# Side-chain changes in a nanobody against a RelE/ParE family toxin

The target was a bacterial type II toxin-antitoxin system RelE/ParE family toxin.

Target sequence: MKLVFSPVAIEDLQRLYIFISERNPSSLKKAAKRLRQAFEILKEHPLIGYELDHLTGIRELLVPFGKGNYVIRYRAEKKRVSIAHLWHSREDREAKEA

Starting nanobody, numbered sequentially: QVQLVESGGGLVQAGGSLRLSCTASGRTSDIFIMAWFRQAPGKERDRVSAIIIISDTTWYHDSVKGRFTISRDNAKNTVYLQMNSLKPEDTAVYYCAAGVFFVPRDPSEYDYWGQGTQVTVSS

Predicted starting complex, target first:
Amino acid sequence: MKLVFSPVAIEDLQRLYIFISERNPSSLKKAAKRLRQAFEILKEHPLIGYELDHLTGIRELLVPFGKGNYVIRYRAEKKRVSIAHLWHSREDREAKEA
Amino acid sequence: QVQLVESGGGLVQAGGSLRLSCTASGRTSDIFIMAWFRQAPGKERDRVSAIIIISDTTWYHDSVKGRFTISRDNAKNTVYLQMNSLKPEDTAVYYCAAGVFFVPRDPSEYDYWGQGTQVTVSS
């Protein structure tokens, strides 16, 4: 299964780097590894996440890390998994849900 | 530990083409993003292009869009930069870089660097 990042998801990855760097820079390597593993799981098991909206096909995968979760919002399509948004549950997300 | 080795630099006339290669060895499974940077004399090191390994998502600096193409060979742990329609202002030392973190933009955020390869574009 092919993995695709939206432009917003690319910005979310940059923001996550900054968020982790400011709070616990020593965990950056572990955080990156956990996210890579989650993306590999989505490529092999696209329907593993919870379906948030049947009409849009948006799903959500929670990935435990630290005192919260990474949240990966994505769509499972016929030939690809499209990552729409991602963040850590301890972030402020209001500005990013446009 | 990751090692990066660049090759393919050299002297080329304006309008010409050159292909750079960067081969990664060691713990390459930890690499999330690979990028090409360039540094001209008296200038800062700027990111030219990047590729996210798991998705092949690419990025290009505006000054090279349509002329440069980043690609990779999964089996060889090698990233390429195809440089077409070269201009004298493309003259620089080109560096390969790898990041194990998300999507770093700043040079200080990349974890591994090659030694660089000179590209000189003459008129």

No binding measurements enter this account; every structure and outcome was computed.

## Mutant 1

Incorporating valine in place of Ser55 and serine in place of Val103 reduced the nanobody's predicted affinity. Ser55, in CDR2, had rested against the target's strand residues Leu3 and Phe5, while Val103, in CDR3, had grazed its helical Ile10, Leu13 and Gln14. The mutant could not be placed reliably on the target, and neither change could be blamed individually.

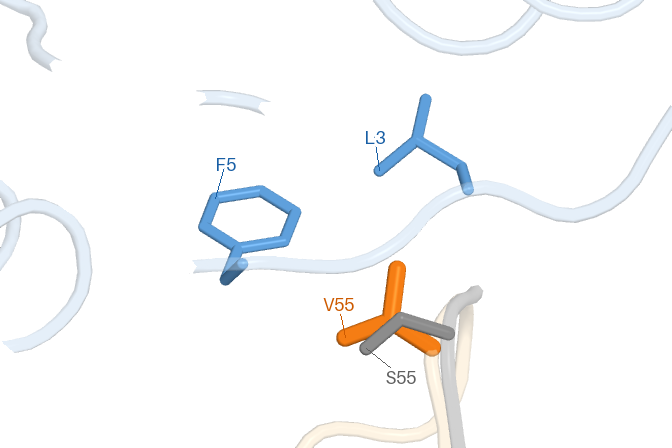
Valine (orange) in place of Ser55 (gray), with target residues Leu3 and Phe5 (blue). Only one of the repeated predictions is pictured each time, with dashes for its possible hydrogen bonds; the text goes by what most predictions agree on, which may be fewer bonds.

## Mutant 2

For asparagine in place of Phe101 and alanine in place of Pro104, predicted binding was about level with the current lead, still the starting design. Phe101 in CDR3 had touched the target's Tyr17, Leu28 and Ala32; asparagine reached only Tyr17. Neither residue at 104 made lasting contact. The target's Arg36 traded a salt bridge with binder Asp30 for a hydrogen bond to binder Ile31's backbone. The ring at 101 seemed dispensable in this setting, but the changes were not kept.

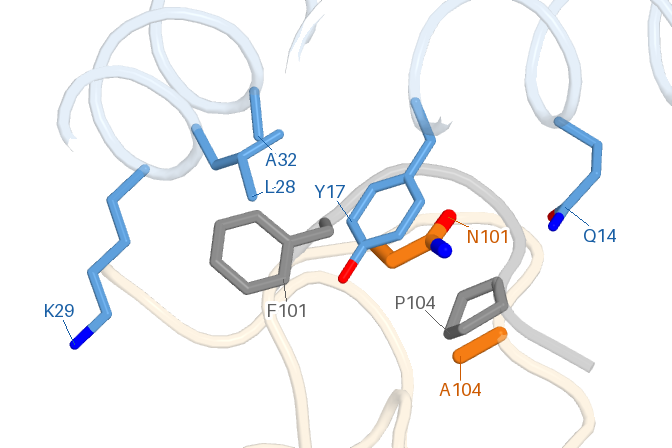
Asparagine in place of Phe101 and alanine in place of Pro104, with target Tyr17, Leu28 and Ala32.

## Mutant 3

With histidine in place of Phe102 and isoleucine in place of Pro104, the nanobody ended up a weaker predicted binder, without a trustworthy pose. Phe102 had nestled among the target's Leu13, Leu16, Tyr17 and Leu35. Polar histidine may have suited that oily patch poorly, although losing proline could also have disturbed CDR3.

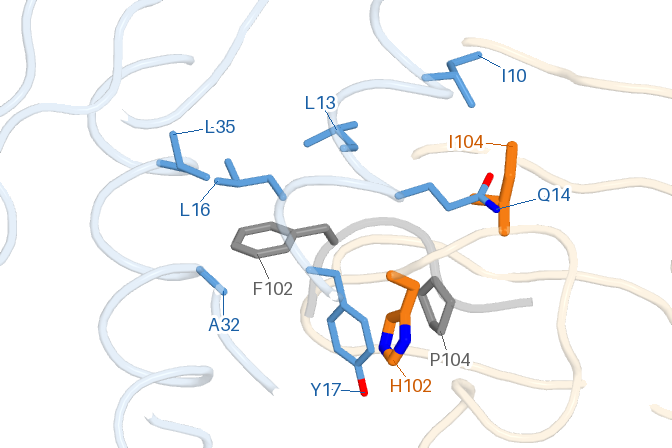
Histidine in place of Phe102 and isoleucine in place of Pro104, with target Leu13, Leu16, Tyr17 and Leu35.

## Mutant 4

Introducing valine in place of Ile52 lowered predicted affinity. This CDR2 isoleucine had only brushed the target's Phe5 and Ile10, yet removing one carbon left the binding position uncertain. Such light contacts hardly explained the loss; isoleucine may also have supported the loop's shape.

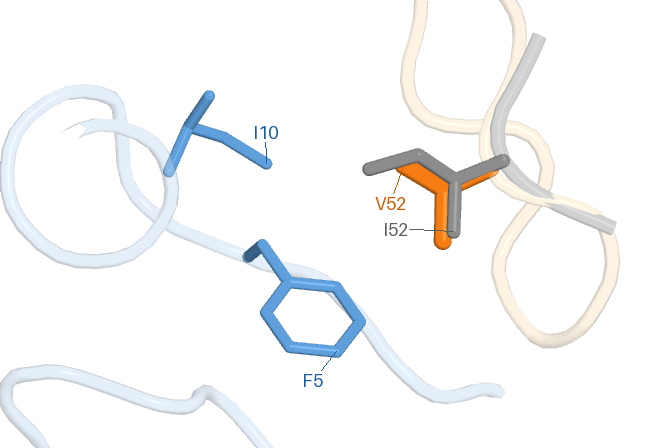
Valine in place of Ile52, with target Phe5 and Ile10.

## Mutant 5

For valine in place of Phe102, the prediction was improved binding, and this mutant became the current lead. Of phenylalanine's target partners, Leu13, Leu16, Tyr17 and Leu35, valine kept only Leu13. However, the binder's Phe101 now reached all four, suggesting that the smaller residue let its neighbor settle into the hydrophobic patch.

Elsewhere, binder Phe32 exchanged target Leu13 for Ala32, and binder Ile52 packed against target Ile10. The gain came despite the loss of the Asp30 salt bridge and of binder Ile54's contact with target Lys43.

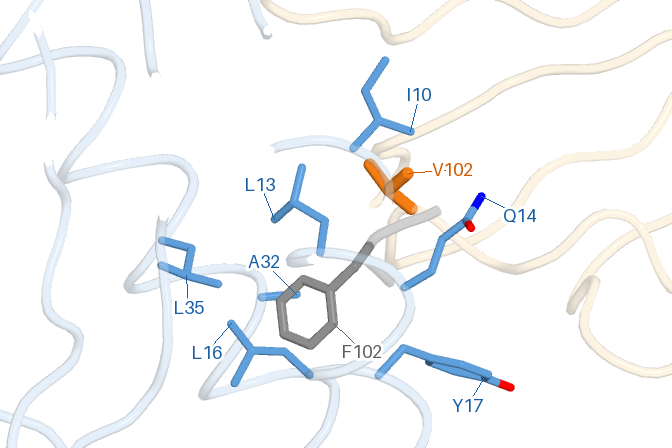
Valine in place of Phe102, with target Leu13, Leu16, Tyr17 and Leu35.

## Mutant 6

Swapping in isoleucine in place of Asp56 gave a weaker predicted binder. The CDR2 aspartate had no persistent partner, whereas isoleucine lay against the target's Val4 and made a backbone-to-backbone hydrogen bond with its Leu3. Binder Thr57 also bonded to the backbone of target Phe5, and the Asp30 salt bridge returned. But the binder's Phe32, Ile52 and Ile54 lost target Ala32, Ile10 and Phe5, respectively. The new bonds apparently did not repay the disturbed packing.

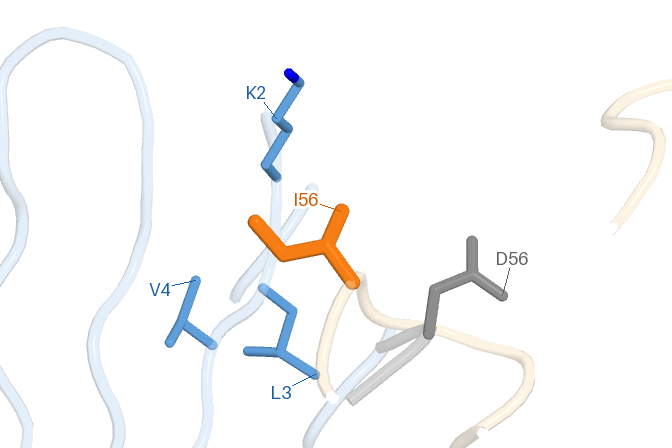
Isoleucine in place of Asp56, with target Lys2, Leu3 and Val4.

## Mutant 7

Incorporating isoleucine in place of Phe32 and threonine in place of Val102 sharply reduced predicted affinity, and no dependable complex emerged. Phe32, in CDR1, had covered the target's Ala32, Arg36 and Phe39, and Val102 had touched its Leu13. One change removed a broad ring and the other brought a hydroxyl to a nonpolar contact; either could have been costly.

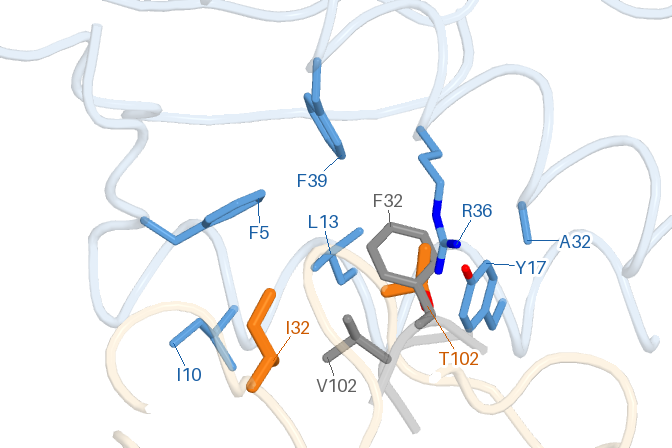
Isoleucine in place of Phe32 and threonine in place of Val102, with target Leu13, Ala32, Arg36 and Phe39.

## Mutant 8

With asparagine in place of Ser29, computed binding was essentially unchanged, and serine was retained. Both residues hydrogen-bonded to the target's Arg36 through their CDR1 backbone, which probably made the side chain unimportant. The Asp30 salt bridge reappeared, while binder Ile52 and Pro104 lost target Ile10 and Gln14, respectively.

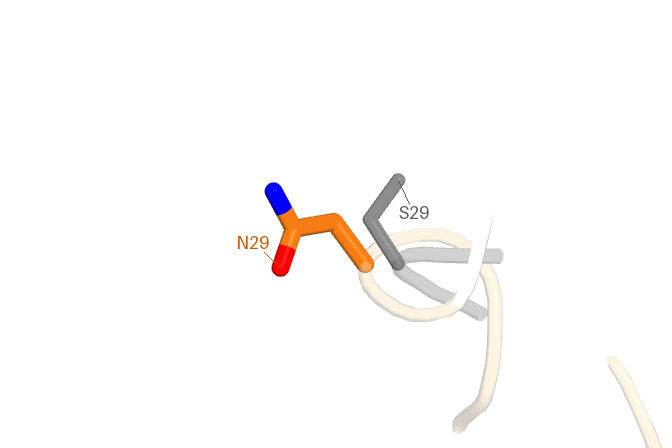
Asparagine in place of Ser29, with no target residue near enough to be drawn.

## Mutant 9

Given threonine in place of Ile52 and phenylalanine in place of Pro104, the nanobody became a much weaker predicted binder with no clear pose. In the current lead, Ile52 contacted the target's Phe5 and Ile10, and Pro104 lay along its Gln14, Tyr17 and Ile18. Added polarity at 52 or added bulk at 104 could have spoiled the fit.

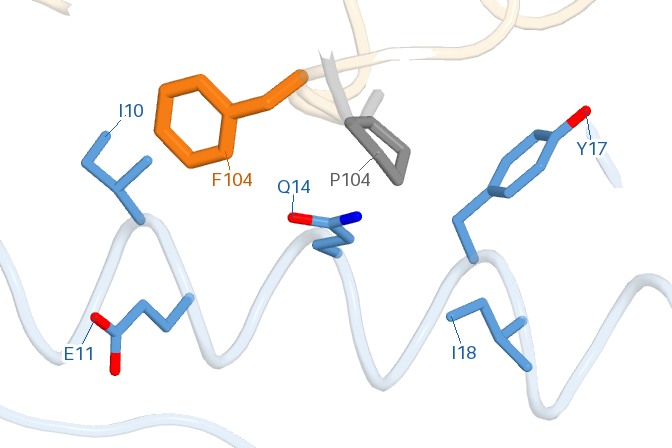
Phenylalanine in place of Pro104, with target Gln14, Tyr17 and Ile18.

## Mutant 10

Introducing histidine in place of Phe101 cut predicted affinity steeply and left the complex unresolved. Phe101 had by now filled a pocket lined by the target's Leu13, Leu16, Tyr17, Ile20, Ala31, Ala32 and Leu35. Burying polar ring nitrogens there was probably unfavorable. Asparagine had been tolerated in mutant 2, but Phe102 had then occupied much of this patch.

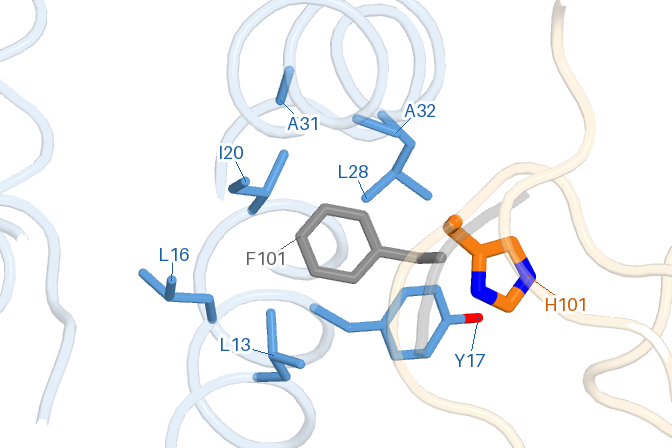
Histidine in place of Phe101, with target Leu13, Leu16, Tyr17 and Ala32.

## Mutant 11

For methionine in place of Phe101, the prediction was far weaker binding, again with no reliable pose. Methionine is hydrophobic, so greasiness alone seemed insufficient for this pocket. Its flexible chain presumably could not reproduce the fit of a flat, rigid ring between the target's Tyr17 and the surrounding leucines.

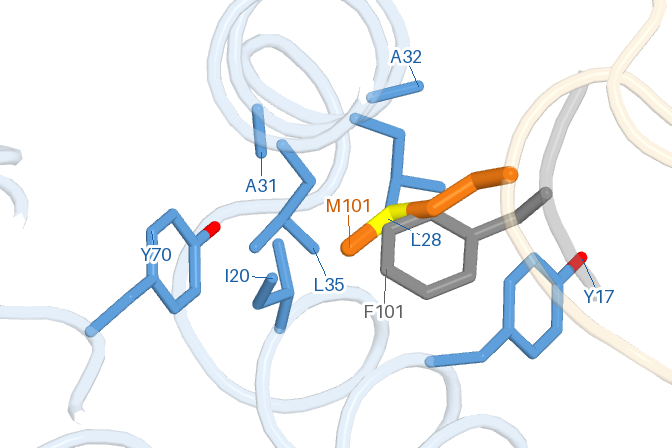
Methionine in place of Phe101, with target Tyr17, Leu28, Ala32 and Leu35.

## Mutant 12

Swapping in proline in place of Phe32 produced a far weaker predicted binder that could not be positioned with confidence. Proline lacks the reach that let phenylalanine span the target's Ala32, Arg36 and Phe39, and it constrains the backbone. Either effect could have undermined CDR1.

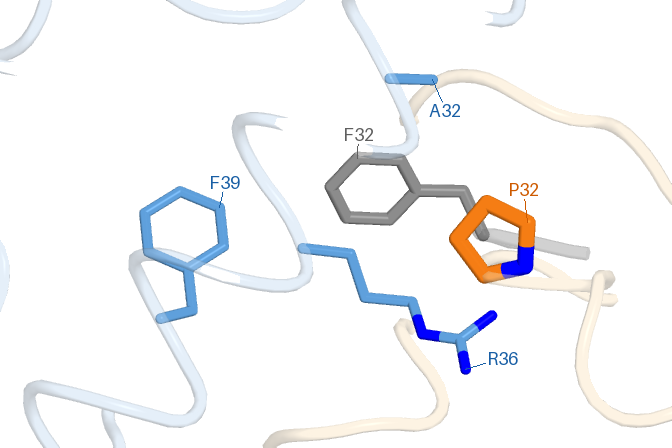
Proline in place of Phe32, with target Ala32, Arg36 and Phe39.

## Mutant 13

Incorporating threonine in place of Val103 reduced predicted affinity. Valine had leaned on the target's Tyr17 and hydrogen-bonded through its backbone to Gln14; threonine merely skimmed Gln14. The binder's Phe32, Ile52 and Pro104 each lost a contact too. Since threonine is nearly valine's size, its hydroxyl may have been what unsettled the loop.

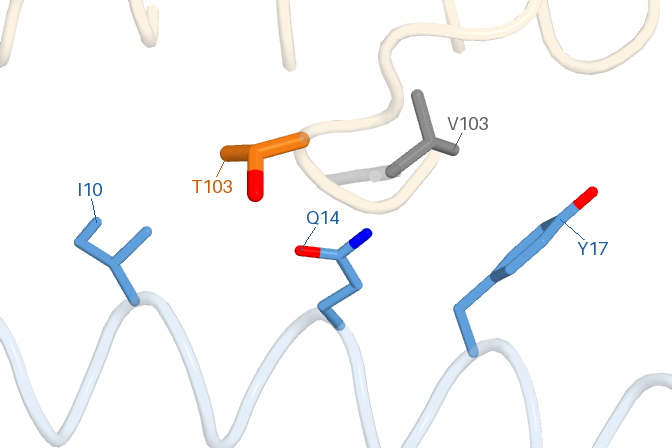
Threonine in place of Val103, with target Ile10, Gln14 and Tyr17.

## Mutant 14

With asparagine in place of Tyr112, computed binding fell far below the current lead's. This CDR3 tyrosine had scarcely touched the target's Lys29, and asparagine made no stable contact. Farther away, binder Phe32 lost target Ala32 and Arg36, and binder Ile52 lost target Ile10. The effect was probably indirect, with tyrosine helping to brace the binding loops.

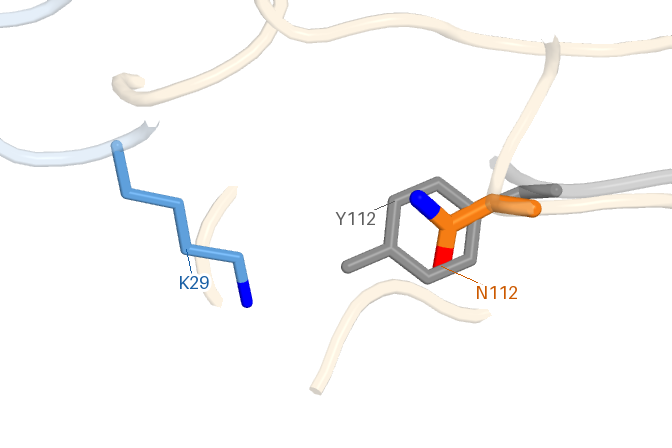
Asparagine in place of Tyr112, with target Lys29.

## Mutant 15

Given lysine in place of Glu109, the nanobody ended up a stronger predicted binder, and the change was carried forward. This CDR3 glutamate had packed against the target's Tyr17 and hydrogen-bonded to it through both side chain and backbone. Lysine kept only the packing, which its long hydrocarbon stem suits. Target Ile10 passed from binder Ile52 to Thr57, and binder Pro104 lost target Ile18. These contacts offered no clear reason for the gain.

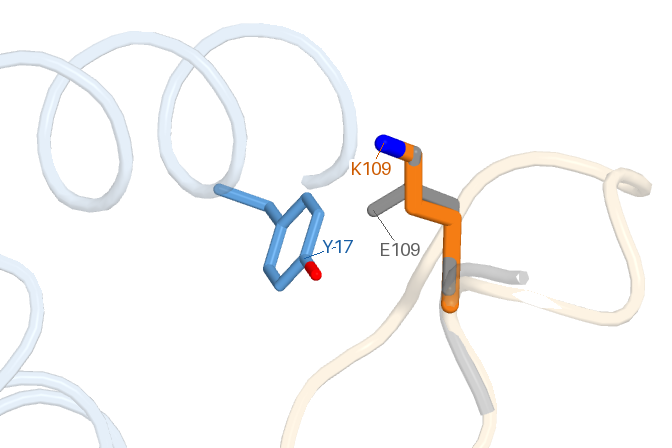
Lysine in place of Glu109, with target Tyr17.

## Mutant 16

Introducing isoleucine in place of Val100 and glycine in place of Val103 boosted predicted affinity, making this mutant the current lead. Valine at 100, in CDR3, had touched the target's Lys29; the longer isoleucine also reached Leu28. Glycine gave up the backbone bond to target Gln14 and the packing on Tyr17, barely brushing either.

Binder Ile54 exchanged target Arg36 for Lys43, and Pro104 regained target Ile18, while binder Thr57 and Phe101 lost target Ile10 and Ile20, respectively. Extra hydrophobic reach or a more pliable loop may have helped, but neither change was tested alone.

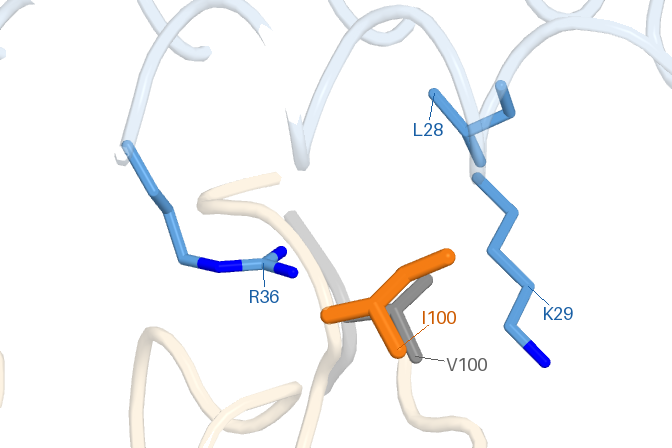
Isoleucine in place of Val100, with target Leu28, Lys29 and Arg36.

## Mutant 17

For phenylalanine in place of Val102, restoring the original residue, the prediction was greatly weakened binding. Valine had touched only the target's Leu13. The ring added Ile10 and Gln14 but did not recover its former site around Leu16 and Leu35. Binder Phe32 gained target Leu13, and Pro104 lost target Ile18. With Phe101 in the pocket, a second ring probably crowded the loop despite its extra contacts.

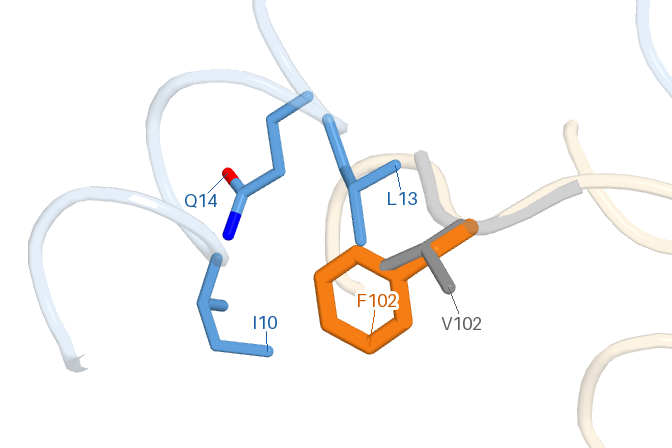
Phenylalanine in place of Val102, with target Ile10, Leu13 and Gln14.

## Mutant 18

Swapping in alanine in place of Ser55 and phenylalanine in place of Val102 yielded a much weaker predicted binder. Alanine kept serine's contacts with the target's Leu3 and Phe5, and Phe102 again met its Ile10, Leu13 and Gln14. Binder Ile54 lost target Phe5, Glu40 and Lys43, although binder Thr57 gained a hydrogen bond to Phe5's backbone. Phe102 alone had caused a large predicted loss, so alanine offered no evident rescue.

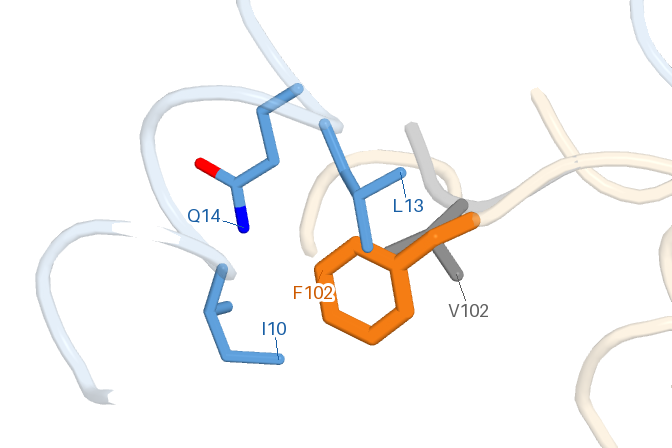
Phenylalanine in place of Val102 in the double mutant, with target Ile10, Leu13 and Gln14.

## Mutant 19

Incorporating methionine in place of Ile52 greatly reduced predicted affinity. Methionine still touched the target's Phe5, but the nanobody shifted on the target and its Pro104 lost target Ile18. Together with the valine result, this suggested that position 52 needed isoleucine's particular length and branching.

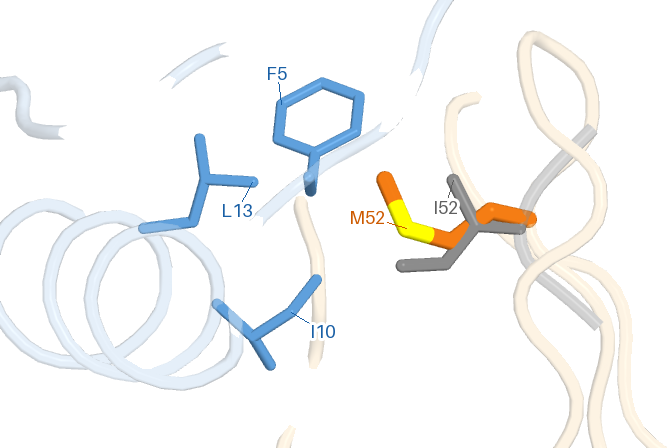
Methionine in place of Ile52, with target Phe5, Ile10 and Leu13.

## The final design and what the target wants

Mutant 16 was the best design overall, carrying Ile100, Val102, Gly103 and Lys109. Its interface was modelled with confidence, and its predicted binding far exceeded that of the starting nanobody.

Final sequence: QVQLVESGGGLVQAGGSLRLSCTASGRTSDIFIMAWFRQAPGKERDRVSAIIIISDTTWYHDSVKGRFTISRDNAKNTVYLQMNSLKPEDTAVYYCAAGIFVGPRDPSKYDYWGQGTQVTVSS

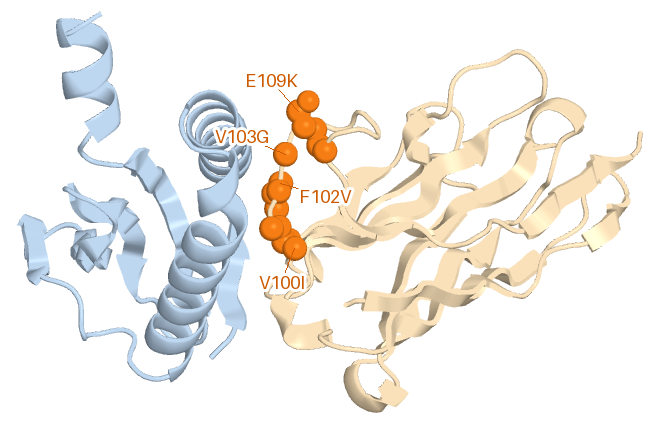
The final complex, with the target pale blue, the nanobody pale orange and side chains that differ from the start as orange spheres.

The predictions favored a largely hydrophobic interface centered on one nonpolar ring. Binder Phe101 lay among the target's Leu13, Leu16, Tyr17, Leu28, Ala32 and Leu35, with a small nonpolar Val102 beside it. Around these, the preferred CDR3 had Ile100 against target Leu28 and Lys29, paired with Gly103, plus Pro104 against Ile18 and Lys109 against Tyr17. Tyr112 was worth keeping despite its minimal contact.

In CDR1, the predictions favored the aromatic Phe32 against target Arg36 and Phe39. Arg36 also bonded to the backbones of binder Ser29 and Asp30 and formed a salt bridge with Asp30, although that bridge did not track predicted affinity. Binder Arg27 remained near the like-charged target Lys29, an untested possible liability. In CDR2, the favored arrangement kept Ile52 on target Phe5, the small Ser55 on Leu3 and Phe5, and hydrophobic Ile54 bridging those strand residues and the helical Phe39, Glu40 and Lys43.

In this arrangement, the predictions argued against a second ring at 102, histidine or methionine at 101, proline at 32, threonine at 103, isoleucine at 56, and either valine or methionine at 52. They favored preserving the fit of the hydrophobic side chains over simply adding contacts or hydrogen bonds.